The binder covers a patch of β-strands and neighbouring loops on a DUF5655 domain-containing protein from Eubacteriales. The strands present mostly small or hydrophobic side chains, along with a glutamate, while the loops add prolines, aromatic rings and an arginine. The binder is a nanobody (VHH). All structures and binding effects here are computed rather than measured, and they may be mistaken.

Target sequence: MSIEELMFFQGMPQMLPIYTTLLEQLTRRHPDITVKVSKTQISLRNRYVFAAVSLPWRKVKGWPTEYLLLTFGLSHHREHPRIVQAVEPYPNRWTHHVLLTHPNQVDQTILDWVEEAYQFALVK

Starting nanobody: QVQLVESGGGSAQPGGSLRLSCAVSGSIRRVIAAGWFRQAPGKQRELVARIYAIGGTTNYADSVKGRFTISRDNGWNTVYLQSNSLKPEDSAVYYCNVIFDGNGPFFYDQYWGQGTQVTVSS

A model of the two together, with the target as the first chain:
């Protein structure tokens, strides 16, 4: 884990274990994943960004005050109760948002969705 | 503060036309896509038309294809829906939707207008 990744969580360190759980599971399966830290997000890449995590930066009605936002890209709209938002900024490019509040929420459902995003980014 | 204000709704006869407008203000971020959705009482909101900034691609619901045309001005300050050959089943509240470039990769913000009523007499 880089110093940049640790510093990203300075303002909400209780979200770091969720990120480390997610990253460990993903990198065990795909050691080629690269990480880029910016002020607003940590992005995960193979050929392209396939997922990102971010911390709350504005209040959203109905969302908790503390969470790790998981964002992942698919070629289609996935509907599920855990997906709080989905946006199609380009034709056949859908970004999906999931709120994570505890490491145990990084379960097989989340890992399967991110795996699908990983595979999509390889062939797009 | 982003604001989307629809106008141009109202009543029409079957076969008539209405031009809906959506005024977009309050953002310095780039518009990525804009669209019109509609919702009739007791129905789910449905996409009517969308236009994407890159490539100029448009997408229309099958029920309006050939009758409705989405457009925008060069600056994306106004998004239009030219609604021709109106039918009673086109009666609904029409909502403008705009997607802005967000604060980093995978960050896109979408906003909705308050809606404008379109009523086509039977």

Numbering is sequential along each chain and follows no antibody scheme. At the start, the nanobody's CDR3 lays F106 across the target's strands and pairs D109 with target R58. In CDR2, R50 and Y52 both engage target E88. The adjoining target loop, P89 to P91, is covered by the binder's I32, Y52, I54 and Y108. This nanobody is the first working design, and each new design is compared with the working design it is made from.

F106S, in CDR3, is predicted to bind more weakly. The phenylalanine rests against target V49, F50, A51, T71, F72, G73 and T95, whereas serine only grazes Q41, T71, T95 and H97. Binder N103 also loses its backbone hydrogen bond to target T40. A small polar side chain probably leaves this largely nonpolar patch uncovered. F106 stays.

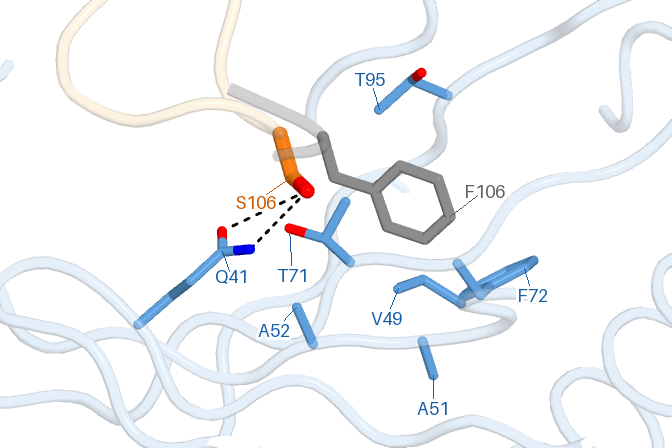
F106S, with the old side chain in gray, the new one in orange and target residues including V49, A51, T71 and F72 in blue. Throughout, dashed lines are the polar contacts of just the one model drawn; the text follows the consensus of the predictions, so the two can differ.

With I32A/F107L, predicted binding is stronger. In CDR1, alanine keeps the isoleucine's contact with target P89 but no longer reaches Y90. In CDR3, leucine lies against target T40 and Q41, where the phenylalanine met S54. Nearby, binder F106 gains target A52, binder Q110 gains target Q85, and binder Y108 forms a hydrogen bond to target Y90. The smaller side chains may let CDR3 settle more closely, though neither mutation can be credited alone. Both enter the working design.

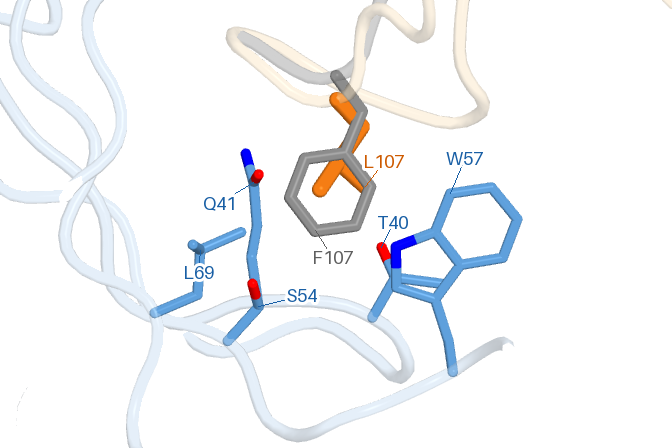
F107L beside target T40, Q41, S54 and W57.

Y108F, in CDR3, is predicted to be neutral. Removing the hydroxyl removes the hydrogen bond to target Y90, but the ring still sits against P89, Y90 and T95. The recently gained contacts with target A52 and Q85 also disappear, which suggests that they and the hydrogen bond contribute little. The working design keeps Y108.

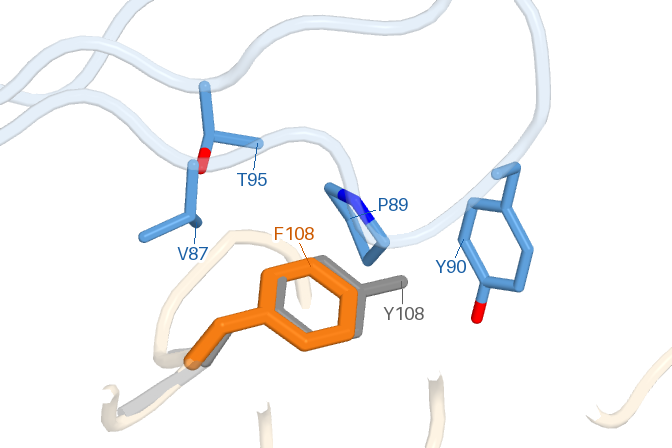
Y108F among target V87, P89, Y90 and T95.

The CDR2 mutation Y52I is predicted to be strongly deleterious. Tyrosine donates a hydrogen bond to target E88 and lies along the stretch from E88 to P91. The isoleucine design cannot be placed reliably on the target, so its contacts are unknown. A branched aliphatic side chain has neither the flat ring nor the hydroxyl, and either loss could matter. The mutation is dropped.

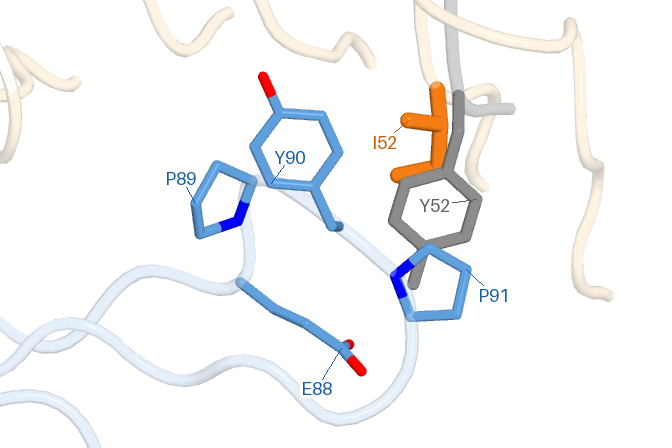
Y52I with target E88, P89, Y90 and P91.

Predicted binding is weaker for the CDR3 pair F106V/D109Y. Valine reaches only target V49 and T71, a fraction of the patch under the phenylalanine. Tyrosine leans on target W57 but gives up the aspartate's salt bridge to R58. Binder P105 loses its backbone hydrogen bond to target Q41 as well. Reduced hydrophobic cover and the missing charge pair are both plausible causes, and neither mutation is kept.

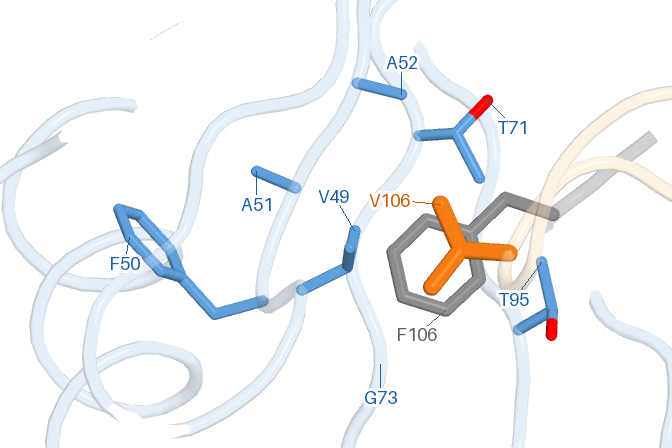
F106V over target V49, F50, A51, T71 and T95.

The design carrying R29W, in CDR1, is predicted to bind more tightly. Arginine hardly meets target W57, while tryptophan packs against it. Binder Y111 also comes to rest on target R58 and hydrogen-bonds to it, although binder Y108 loses contact with target Y90. Two indole rings can bury a broad nonpolar area, and removing a positive charge near target R58 may help too. W29 joins the working design.

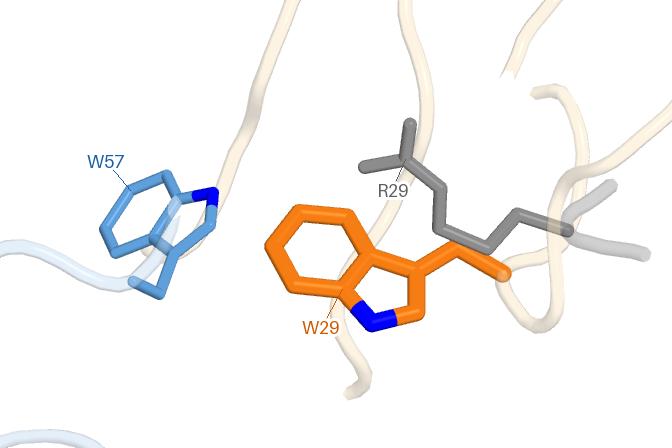
R29W next to target W57.

R50M, in CDR2, makes predicted binding much weaker. The arginine forms a salt bridge with target E88, and the methionine design yields no trustworthy bound arrangement. Methionine is long and flexible but uncharged, so the likely cost is leaving the glutamate without its positive partner. R50 is retained.

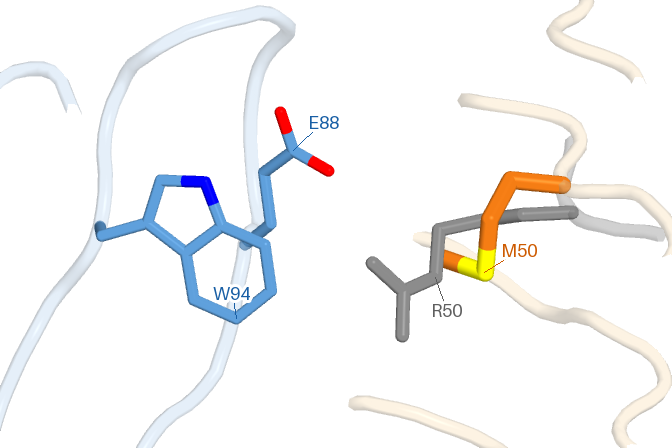
R50M near target E88 and W94.

Together, W29L/D109V are predicted to be deleterious. Leucine only brushes target W57, where the tryptophan made firm contact. Valine still touches target R58 but cannot form the salt bridge, and binder Y111 loses its hydrogen bond to that arginine. Both mutations seem to loosen the hold on the same target loop, in shares that this design cannot separate. The working design is unchanged.

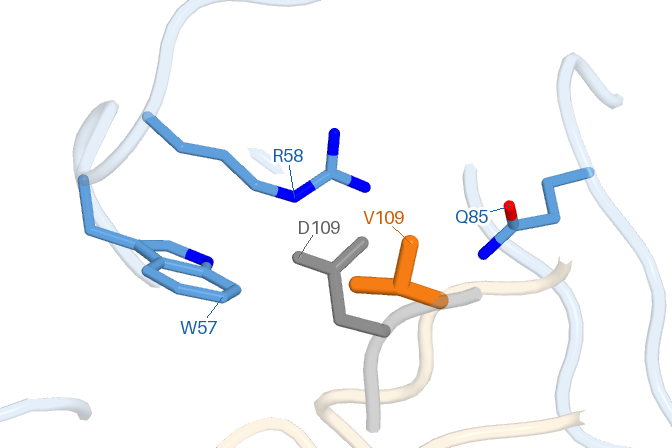
D109V with target W57, R58 and Q85.

D109N alone is predicted to bind much more weakly. Aspartate lies against target W57 and R58 and pairs with the arginine's charge, while asparagine scarcely reaches either. Binder L107 also comes away from target W57, and binder Y111 from target R58. Aspartate and asparagine are almost the same size, which points to the negative charge as what holds this region together. The contacts do not explain why the penalty exceeds those of the double mutations that also remove it. D109 stays.

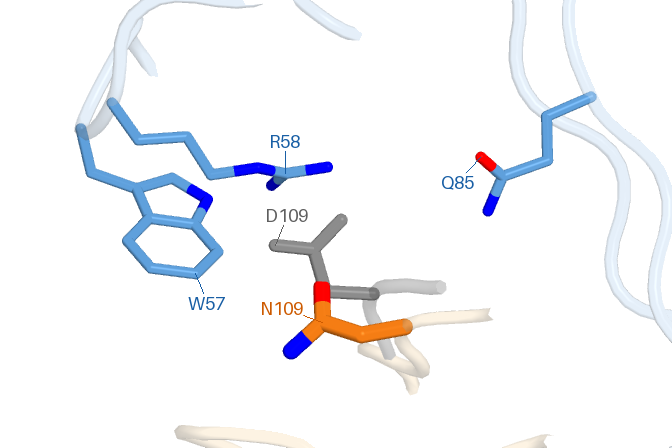
D109N alongside target W57, R58 and Q85.

F106L is predicted to be beneficial. Leucine keeps target V49, F50, A51 and F72, adds T71, and gives up A52, G73 and T95. The contacts alone do not account for the gain. Set beside the serine and valine designs, it suggests that the patch needs a hydrophobic side chain with enough reach, and that a ring is unnecessary. L106 is carried forward.

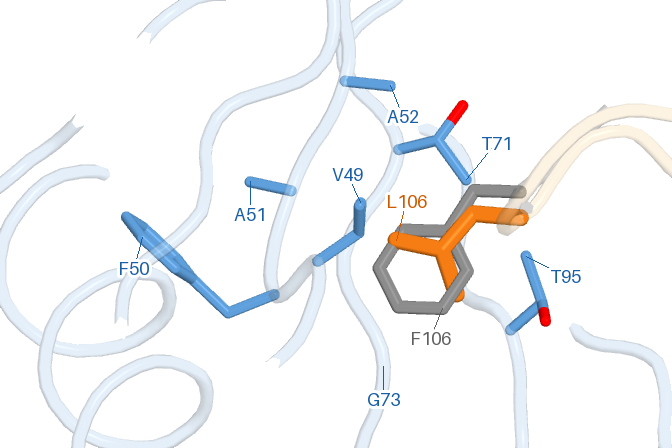
F106L above target V49, F50, A51, T71 and T95.

Predicted binding strengthens with R50K. Lysine preserves the salt bridge to target E88 and adds a hydrogen bond to that residue's backbone. Unlike methionine it keeps the positive charge, and its compact amino group may fit between side chain and backbone more readily than arginine's broad tip. The working design takes K50.

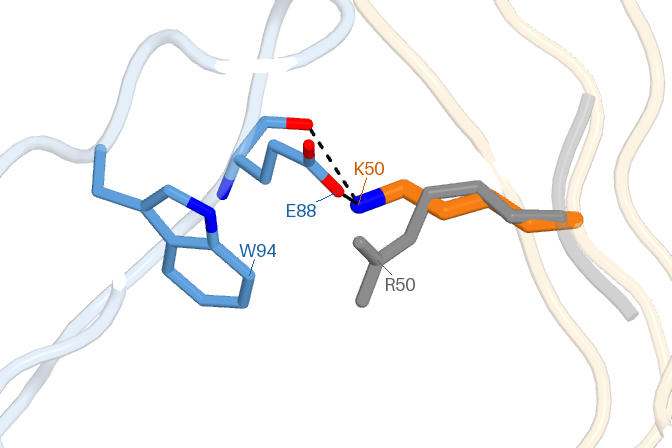
R50K beside target E88 and W94.

For Y52R, predicted binding is far weaker. Arginine replaces the tyrosine's hydrogen bond to target E88 with a salt bridge and still meets Y90 and P91, but it loses P89. Binder A32 and I99 lose that proline too. The extra charge pair apparently cannot make up for the disturbed packing, perhaps because binder K50 already partners the glutamate. Y52 remains.

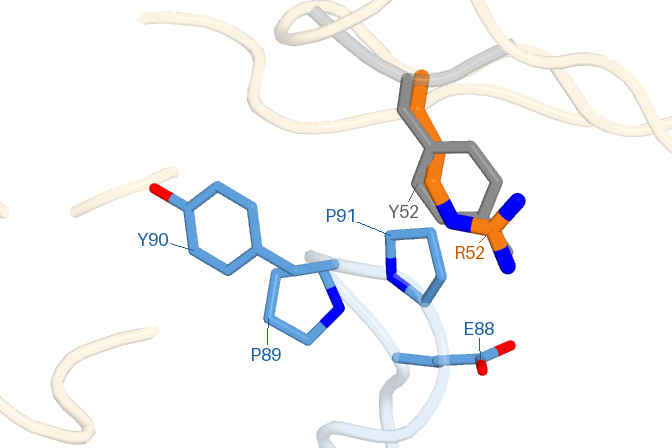
Y52R along target E88, P89, Y90 and P91.

Y108R is predicted to be highly deleterious. Arginine keeps the tyrosine's contacts with target P89 and T95 and adds V87, so the local contacts do not explain the result. Elsewhere, binder D101 gains a hydrogen bond to target Y90, while binder L106 loses target F72 and binder Q110 loses its backbone hydrogen bond to target R58. Since phenylalanine is tolerated here, the cost may come from putting a charge where an uncharged ring fits. The mutation is not kept.

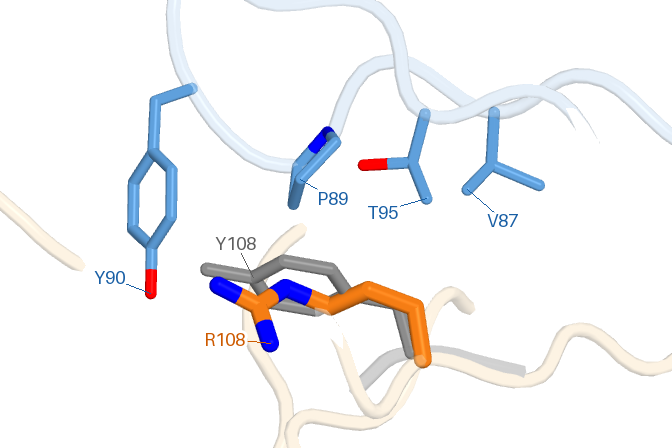
Y108R with target V87, P89, Y90 and T95.

The Y52K/I99T design is predicted to bind far more weakly. In the working design, Y52 spans target E88 to P91, and I99, in CDR3, covers target V87 to P89. No dependable pose emerges once both are replaced. Lost nonpolar contact around the proline would fit the other Y52 mutations, but the part played by I99T is unknown. Both are discarded.

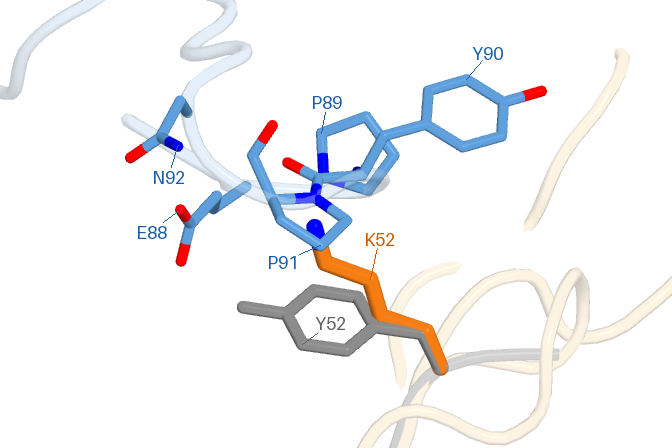
Y52K, laid onto the earlier design's pose, with target E88 to N92.

I54Y, in CDR2, leaves predicted binding about the same. Isoleucine and tyrosine both rest on target Y90, and the larger side chain finds no additional partner. The position seems to accept either shape, and I54 stays.

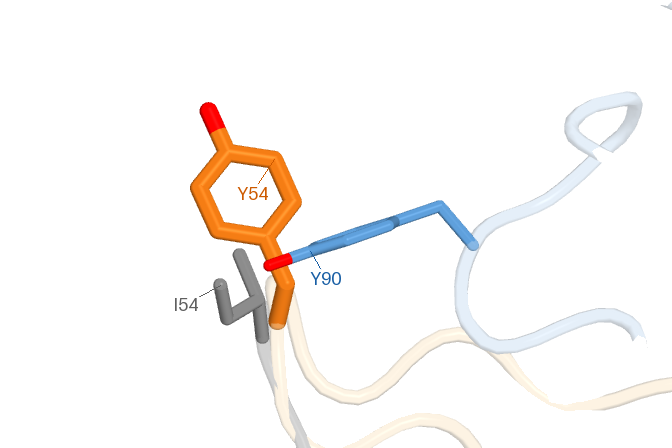
I54Y next to target Y90.

The best design overall carries R29W/I32A/R50K/F106L/F107L. It is predicted to bind far more tightly than the starting nanobody, and its interface is modelled with confidence.

Final nanobody: QVQLVESGGGSAQPGGSLRLSCAVSGSIWRVAAAGWFRQAPGKQRELVAKIYAIGGTTNYADSVKGRFTISRDNGWNTVYLQSNSLKPEDSAVYYCNVIFDGNGPLLYDQYWGQGTQVTVSS

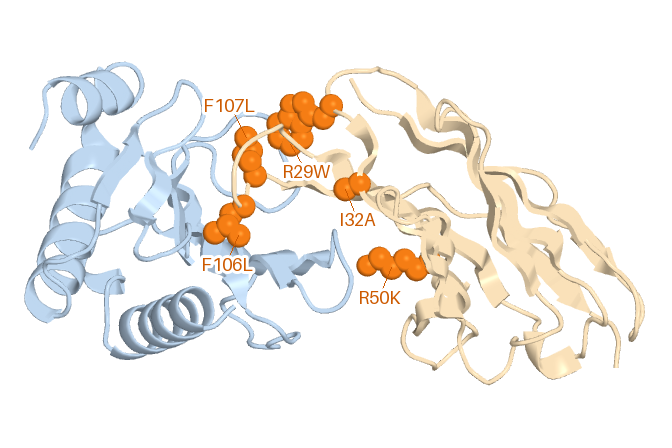
The final complex, with the target in pale blue, the binder in pale orange and the side chains that differ from the start as orange spheres.

The predictions favor a binder that holds three parts of this target. Along target E88 to P91, they favor a positive charge at binder position 50, lysine over arginine, and a tyrosine at 52 that both hydrogen-bonds to the glutamate and covers the loop. An aromatic ring at binder 108, with or without a hydroxyl, adds cover on target P89, while binder 54 accepts isoleucine or tyrosine. On the patch around target V49, F50, A51 and F72, binder 106 needs a sizeable hydrophobic side chain, with leucine the best of those tried. At target W57 and R58, the preferred binder residues are tryptophan at 29 and aspartate at 109. The smaller binder residues A32 and L107 are favored as a pair.

The changes to avoid are removing the charge at binder 50 or 109, replacing the tyrosine at 52 with an aliphatic or basic side chain, putting arginine at 108, and shortening 106 until it no longer covers its patch.